# A minibinder on a YdhG-like domain

## The starting interface

We begin with a 67-residue minibinder that lays its second and third helices, and the loops after them, against a YdhG-like domain-containing protein from Terriglobia. Everything we conclude about structure and binding comes from computed predictions, not measurements.

Here is the target: MAAPVPPPNPEHLKFLAVYGPEITDLALAVRRLVMEEARGAVELIYDAYSAVASGYSFTGRPSDACIHIAVYAKWVNLGFTHGADLPDPQGILQGTGRQVRHIRIASVDDLKRPFVRKFVKAAVARAIRSDKPAAPASVVRAIYARRRRPL

And the starting binder: QKEEYKKKAKKIIDEVKSKSKSGKLSWDQFFLLPGHVPDDDPSEKFYSVFMDVLDDEEFDDNDEFNQ

Structure prediction before any mutation:
Amino acid sequence: MAAPVPPPNPEHLKFLAVYGPEITDLALAVRRLVMEEARGAVELIYDAYSAVASGYSFTGRPSDACIHIAVYAKWVNLGFTHGADLPDPQGILQGTGRQVRHIRIASVDDLKRPFVRKFVKAAVARAIRSDKPAAPASVVRAIYARRRRPL
Amino acid sequence: QKEEYKKKAKKIIDEVKSKSKSGKLSWDQFFLLPGHVPDDDPSEKFYSVFMDVLDDEEFDDNDEFNQ
Repeated sequence: MAAPVPPPNPEHLKFLAVYGPEITDLALAVRRLVMEEARGAVELIYDAYSAVASGYSFTGRPSDACIHIAVYAKWVNLGFTHGADLPDPQGILQGTGRQVRHIRIASVDDLKRPFVRKFVKAAVARAIRSDKPAAPASVVRAIYARRRRPL
Repeated sequence: QKEEYKKKAKKIIDEVKSKSKSGKLSWDQFFLLPGHVPDDDPSEKFYSVFMDVLDDEEFDDNDEFNQ
């Protein structure tokens, strides 16, 4: 029997609330998919200038986050920090840099596409682990000082 | 277009680096900086270009989980 996905940190919900219910619900749906596959990861929460972001790291270090979520006013980007290493023969992942790739999620229908969970699973399978795993946690890692633009 | 977005992204990144003691970005900044979508150009294409520029940067690996 699989354990339930941890509830969102209350501060994380507070940050997301500025986006209104549709984007908040979409962000939480993406979070659920990620955390279903990344059991035991530390969730690192960032309240940035115009986005709310989270990273998923089994060691708790930001440098080890295999997956990240960036929430904007009208869409969510599901990011893969080392996405260039993921098998992608059909060229689905977006990004042209050395390592970082992402998938744009604008609706629940985008999230339902089977390749989304496949890439999440692949990223988790390649994730950095330590001999002494961090306890699962959902923590506010950083808050940017400048005021976020209202929705 | 793409080059204009690249210039905007580098300007943001260089400003942050100029305030860093190491001259490098932190991994926290990796997650914070893409949130700096300009008020007058909130596009998915800017995010993609920003991530490409950020991906070429050097990061300070002194980021232990201690909070």

From helix 2, Trp27, Phe30, Phe31 and Leu32 cover a patch that includes the target's Tyr46, Pro62 and His68, while the binder's Asp28 pairs with the target's Arg141. Helix 3 meets the target's loop from Thr96 to Val100, and the binder's tail runs past the target's Arg61.

Substitutions always refer to the binder. We compare each variant with the reference, the best design so far.

## Helix 2 and nearby positions

Take F31R+E44L, which is predicted to perform worse than the reference. The binder's Phe31 nestles among the target's Tyr46, Pro62, Ala65 and His68; arginine keeps only Tyr46 and a hydrogen bond to the Pro62 backbone. On helix 3, leucine loses Glu44's contact with the target's Arg104. Either loss could matter.

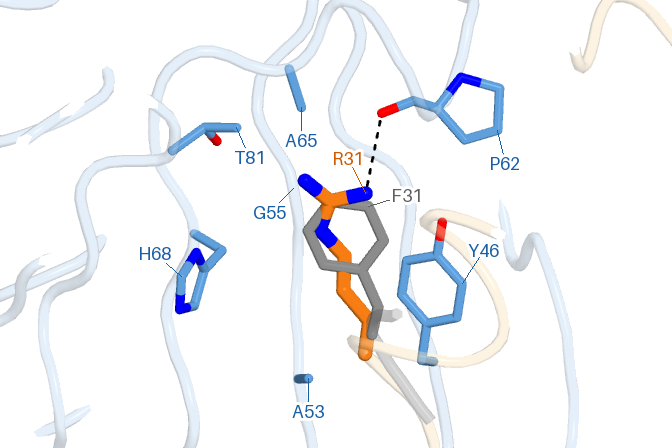
F31R near the target's Tyr46, Pro62, Ala65 and His68, with the old side chain gray, the new one orange and target residues blue. In every panel, a dashed line is a polar contact in that particular model; the discussion ignores those that don't recur across predictions.

On this prediction, H36L+S43D would make binding stronger. Leucine gives up histidine's hydrogen bond to the target's Tyr144 and its contact with Tyr49, but still rests against Tyr144, and the binder's Gly35 gains a backbone hydrogen bond with that Tyr49. Position 43 only grazes the target's Trp75, before and after. We cannot divide the credit, and both substitutions enter the reference.

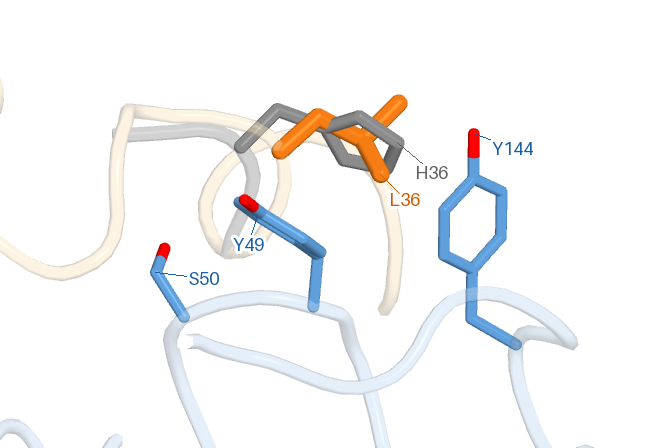
H36L beside the target's Tyr49, Ser50 and Tyr144.

According to the structural model, D28E+M51I leaves binding about the same. Glutamate preserves Asp28's hydrogen bond to the target's Tyr46 and salt bridge with Arg141, so a longer acid seems to serve. On helix 3, Ile51 sits more snugly than methionine against the target's Val100. We keep the reference.

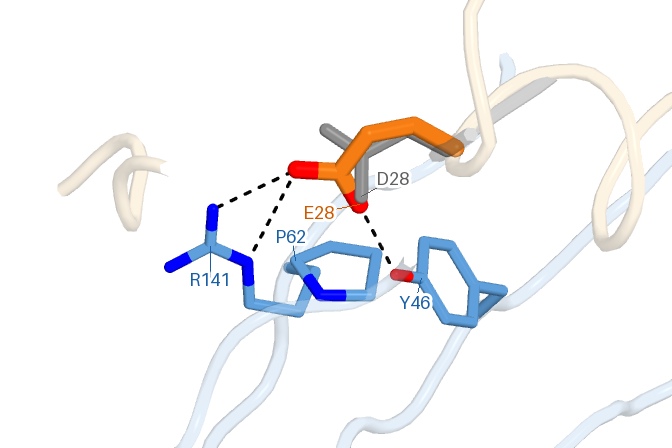
D28E with the target's Tyr46, Pro62 and Arg141.

With D28L+D61F, we expect binding to decrease. Leucine trades Asp28's polar bonds for wider packing, reaching the target's Ala48, Ala142 and Tyr144. In the tail, Phe61 loses a backbone hydrogen bond to the target's Arg61 and lies against Ser63 and Thr81, among others. The binder adopts a different pose, so these are more than local exchanges.

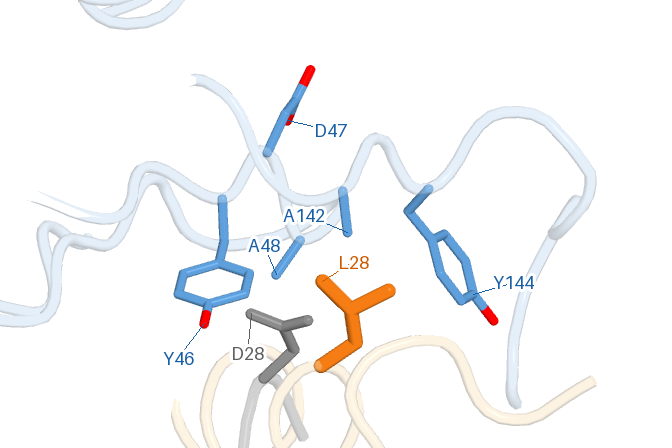
D28L near the target's Tyr46, Ala48 and Tyr144, with the old binder superimposed on the new pose.

## The loops flanking helix 3

The modelled V37N+D63H complex holds together less tightly than the reference. Position 37 keeps its backbone hydrogen bond to the target's Ser50. The binder's Asp63, however, forms a salt bridge with the target's Arg61 and hydrogen bonds to Ser63, whereas histidine finds no lasting partner. That plausibly loosens the tail, though Asn37 may contribute to the decline.

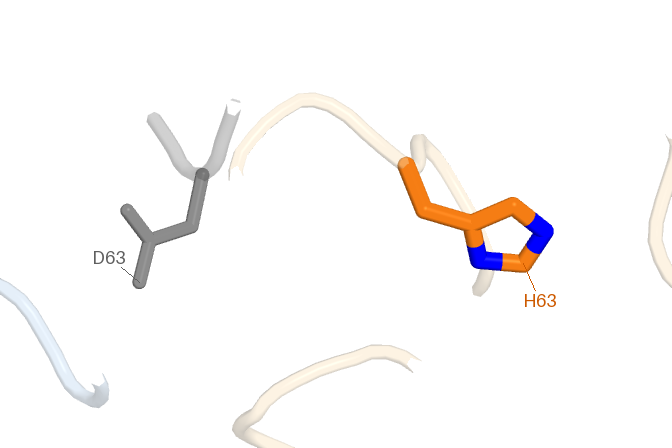
D63H, with the old binder overlaid on the new pose and no target residue near enough to draw.

D41L+S48E performs worse than the reference in the prediction. Position 41 has no stable contact either way, and Glu48 on helix 3 presses against the target's His102, which serine only brushes. The binder's Asp39 even gains a salt bridge with the target's Arg148, so the contacts do not explain the decline.

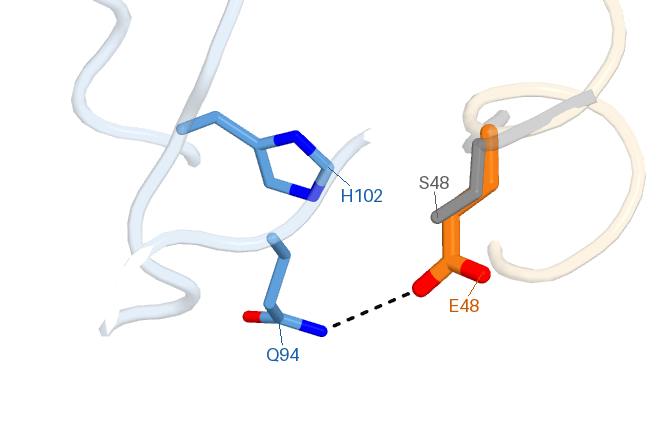
S48E next to the target's Gln94 and His102.

D40Q+P42W would make little difference to computed binding. Position 40 stays without a steady partner. Where Pro42 skims the target's Trp75, tryptophan reaches Tyr72 and hydrogen-bonds to Ser50, yet the pair brings no net gain.

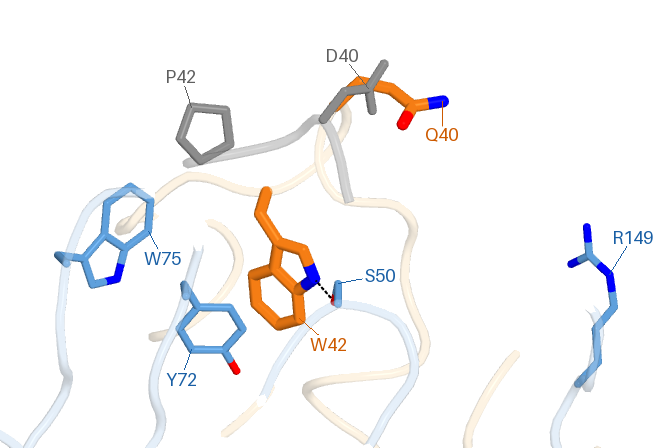
P42W and D40Q with the target's Ser50, Tyr72, Trp75 and Arg149.

In the model, P42E+F65E leaves binding essentially unaffected. Glu42 hydrogen-bonds to the target's Ser50. In the tail, Glu65 exchanges phenylalanine's packing on the target's Gly60 and Ala134 for contact with Arg61 and a backbone hydrogen bond to Arg141. The tail appears able to settle in more than one way.

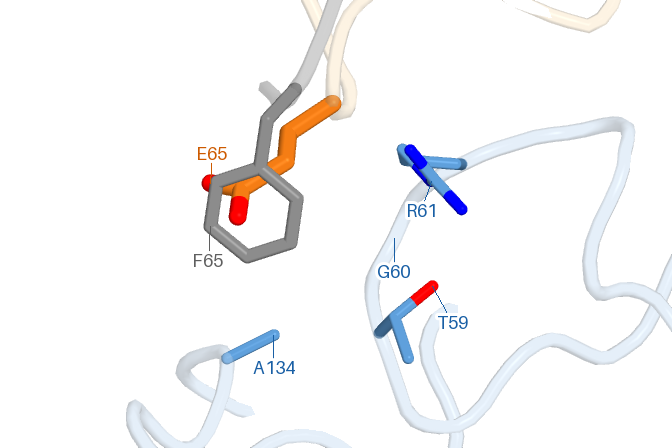
F65E near the target's Thr59, Gly60, Arg61 and Ala134.

## The aromatic face and the tail

Now consider D28W+F30Q, where binding is expected to fall sharply. Tryptophan loses Asp28's salt bridge and hydrogen bond, and glutamine hardly reaches the target's His68 and Val100, which Phe30 covers. The pose shifts, and the binder's Trp27 and Phe31 both leave the target's Pro62. The disturbance spreads across the helix face.

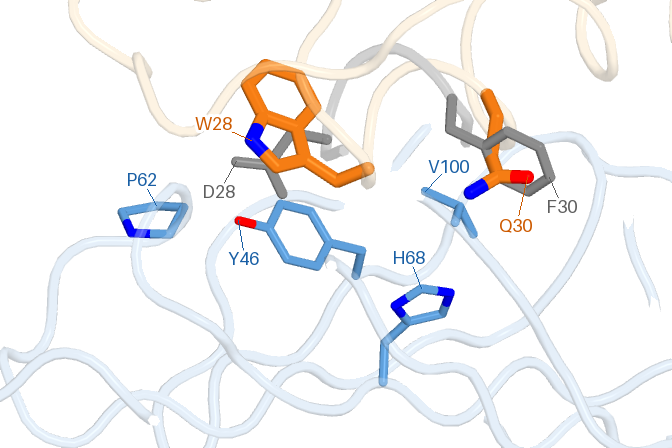
D28W+F30Q among the target's Tyr46, Pro62, His68 and Val100, with the old binder placed on the new pose.

The D28F+L32W variant is predicted to bind far less tightly than the reference. Phe28 spreads over the target's Ala48 and Ala142, previously Leu32's partners, while Trp32 lies against Ala48, Tyr49 and Tyr144. Again the salt bridge at position 28 goes and the pose moves. I suspect that added packing cannot replace the acid's positioning role, although two bulky rings may also crowd the site.

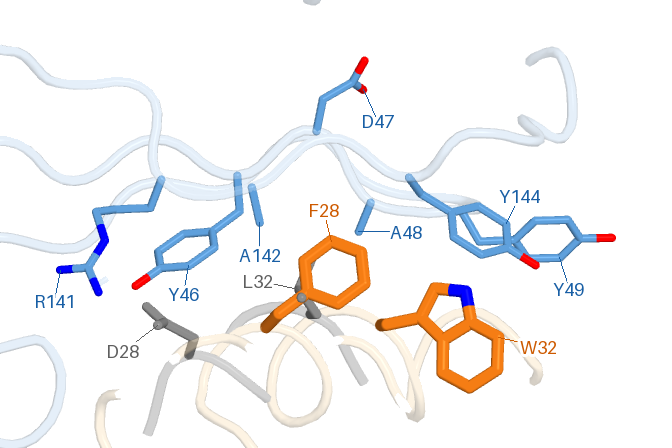
D28F+L32W with the target's Tyr46, Ala48, Tyr49, Arg141, Ala142 and Tyr144.

F65I performs on par with the reference in the model. Isoleucine keeps the target's Gly60 and swaps Ala134 for Arg61. Together with the glutamate variant, this suggests that position 65 needs no aromatic ring.

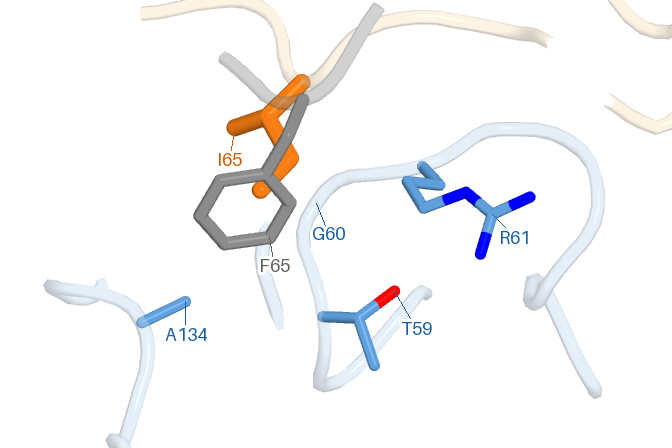
F65I beside the target's Gly60, Arg61 and Ala134.

E57P would make predicted binding much weaker. Glu57, in the loop after helix 3, merely brushes the target's Arg98, and proline has no steady contact. So small a loss hardly explains the result; perhaps proline's ring restricts the backbone unfavorably.

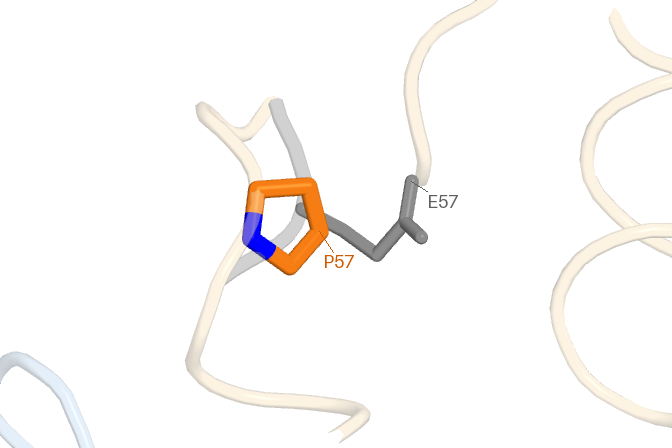
E57P, with no target residue close enough to show.

According to the model, L32Y+D55N decreases binding. Tyr32 touches the target's Tyr46 instead of Ala48, keeping Ala142. The binder's Asp55 hydrogen-bonds to the target's backbone at Arg98, Gln99 and Val100, while asparagine retains only packing on Val100. A carboxylate is well suited to a row of backbone NH groups, so this is a likely cost, though we cannot separate it from Tyr32's effect.

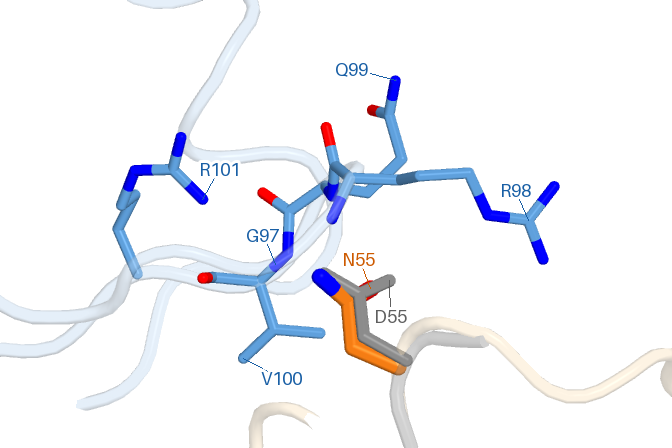
D55N along the target's Gly97 to Arg101.

## From the end of helix 2 into the loop

With P38E, binding is expected to increase. Proline has only a glancing contact with the target's Tyr49; glutamate lies against that ring and forms a salt bridge with Arg146. The new charge pair is a natural explanation, though contacts also rearrange around the binder's Tyr47. P38E joins the reference.

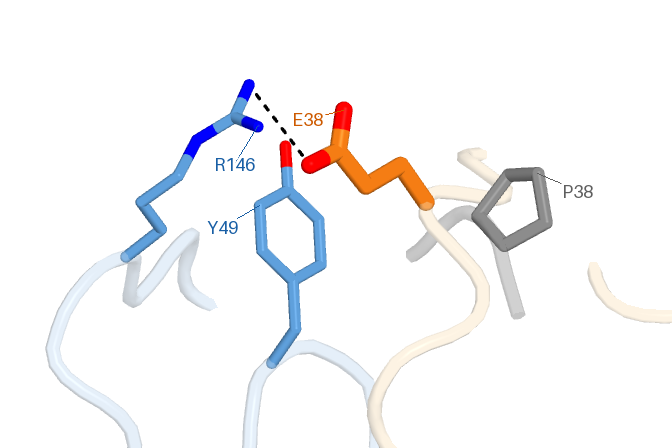
P38E with the target's Tyr49 and Arg146.

The predicted D43I complex is much less tightly bound than this new reference. Isoleucine packs against the target's Tyr72 and Trp75, where aspartate makes little contact. But the binder's Asp41 loses a salt bridge with the target's Lys74, and its Pro42 leaves Trp75. Position 43 may matter mainly for loop shape, where a small polar residue could help start helix 3.

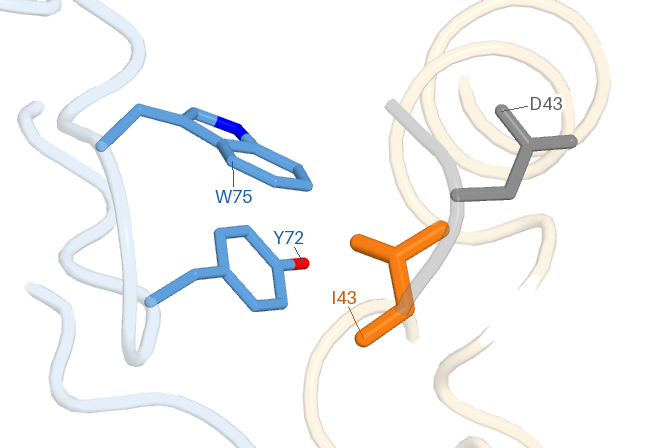
D43I beside the target's Tyr72 and Trp75.

V37H is predicted to perform worse than the reference. Histidine keeps the backbone hydrogen bond to the target's Ser50 and adds one from its side chain, but the binder's Asp41 and Glu44 lose salt bridges with the target's Lys74 and Arg104. Valine may support the loop better than a polar residue, which would also fit the earlier Asn37 variant.

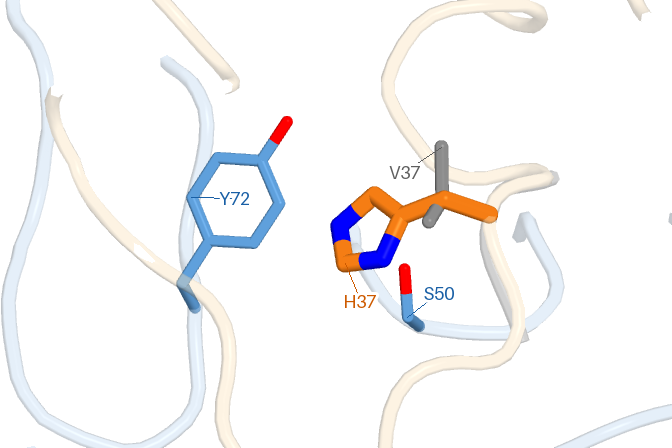
V37H near the target's Ser50 and Tyr72.

On this prediction, L36Q+E38N would weaken binding. Glutamine still touches the target's Tyr144, but Asn38 gives up Tyr49 and the Arg146 salt bridge for a backbone hydrogen bond to Ser50. The binder's Gly35 and Val37 also lose backbone bonds. This fits a preference for an acid at 38, without isolating it.

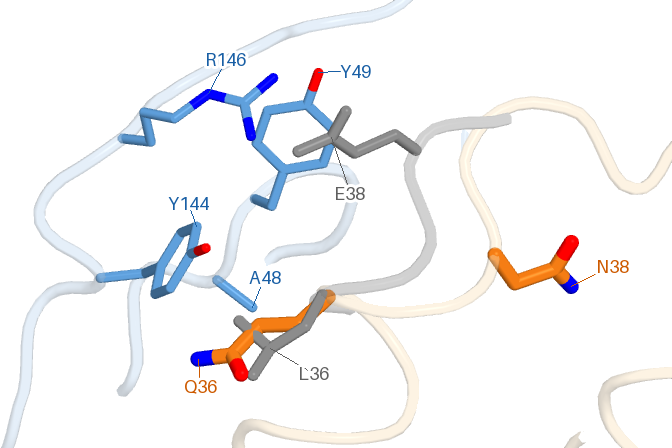
L36Q+E38N among the target's Ala48, Tyr49, Tyr144 and Arg146.

The structural model has P42I+D61N increasing binding. Isoleucine extends proline's packing on the target's Trp75 to Tyr72, while Asn61 keeps aspartate's backbone hydrogen bond to the target's Arg61. Nearby, the binder's Glu38 gains a hydrogen bond to the target's Tyr49. A compact nonpolar side chain may suit those two rings, but the substitutions share the credit, and both enter the reference.

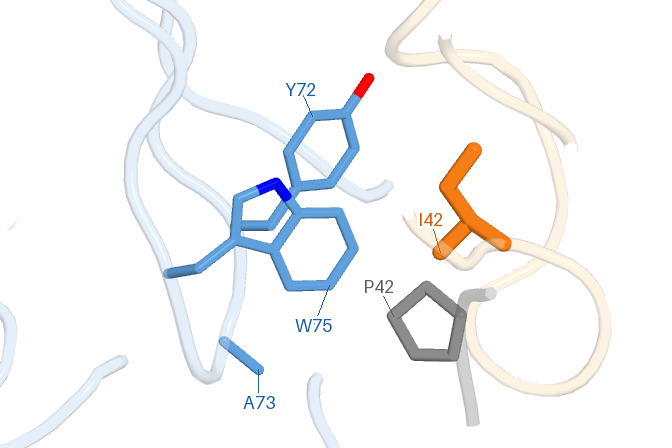
P42I with the target's Tyr72, Ala73 and Trp75.

## The interface as a whole

That reference is our best design overall, carrying H36L+P38E+P42I+S43D+D61N. It is predicted to bind far better than the start, with a confidently modelled interface.

Its sequence is: QKEEYKKKAKKIIDEVKSKSKSGKLSWDQFFLLPGLVEDDDIDEKFYSVFMDVLDDEEFDNNDEFNQ

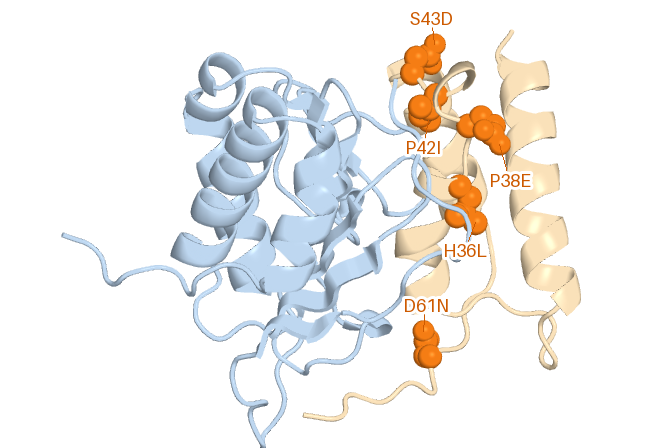
The final complex, with the target pale blue, the binder pale orange and side chains changed from the start as orange spheres.

So what does this target want? Remembering that many substitutions came in pairs, the predictions favor aromatic residues at binder positions 27, 30 and 31, leucine at 32 and 36, and an acid at 28 facing the target's Tyr46 and Arg141. They favor aspartate at binder position 55 against the target's backbone, and at 63 against its Arg61 and Ser63.

In the binder's central loop, they favor valine at 37, glutamate at 38 for the target's Arg146, isoleucine at 42 alongside asparagine at 61 in the tail, and a small polar residue at 43. Position 65 is forgiving. They disfavor hydrophobic replacements at 28, isoleucine at 43 and proline at 57. Extra contacts at one position are a poor guide unless the surrounding pose and loops hold their place.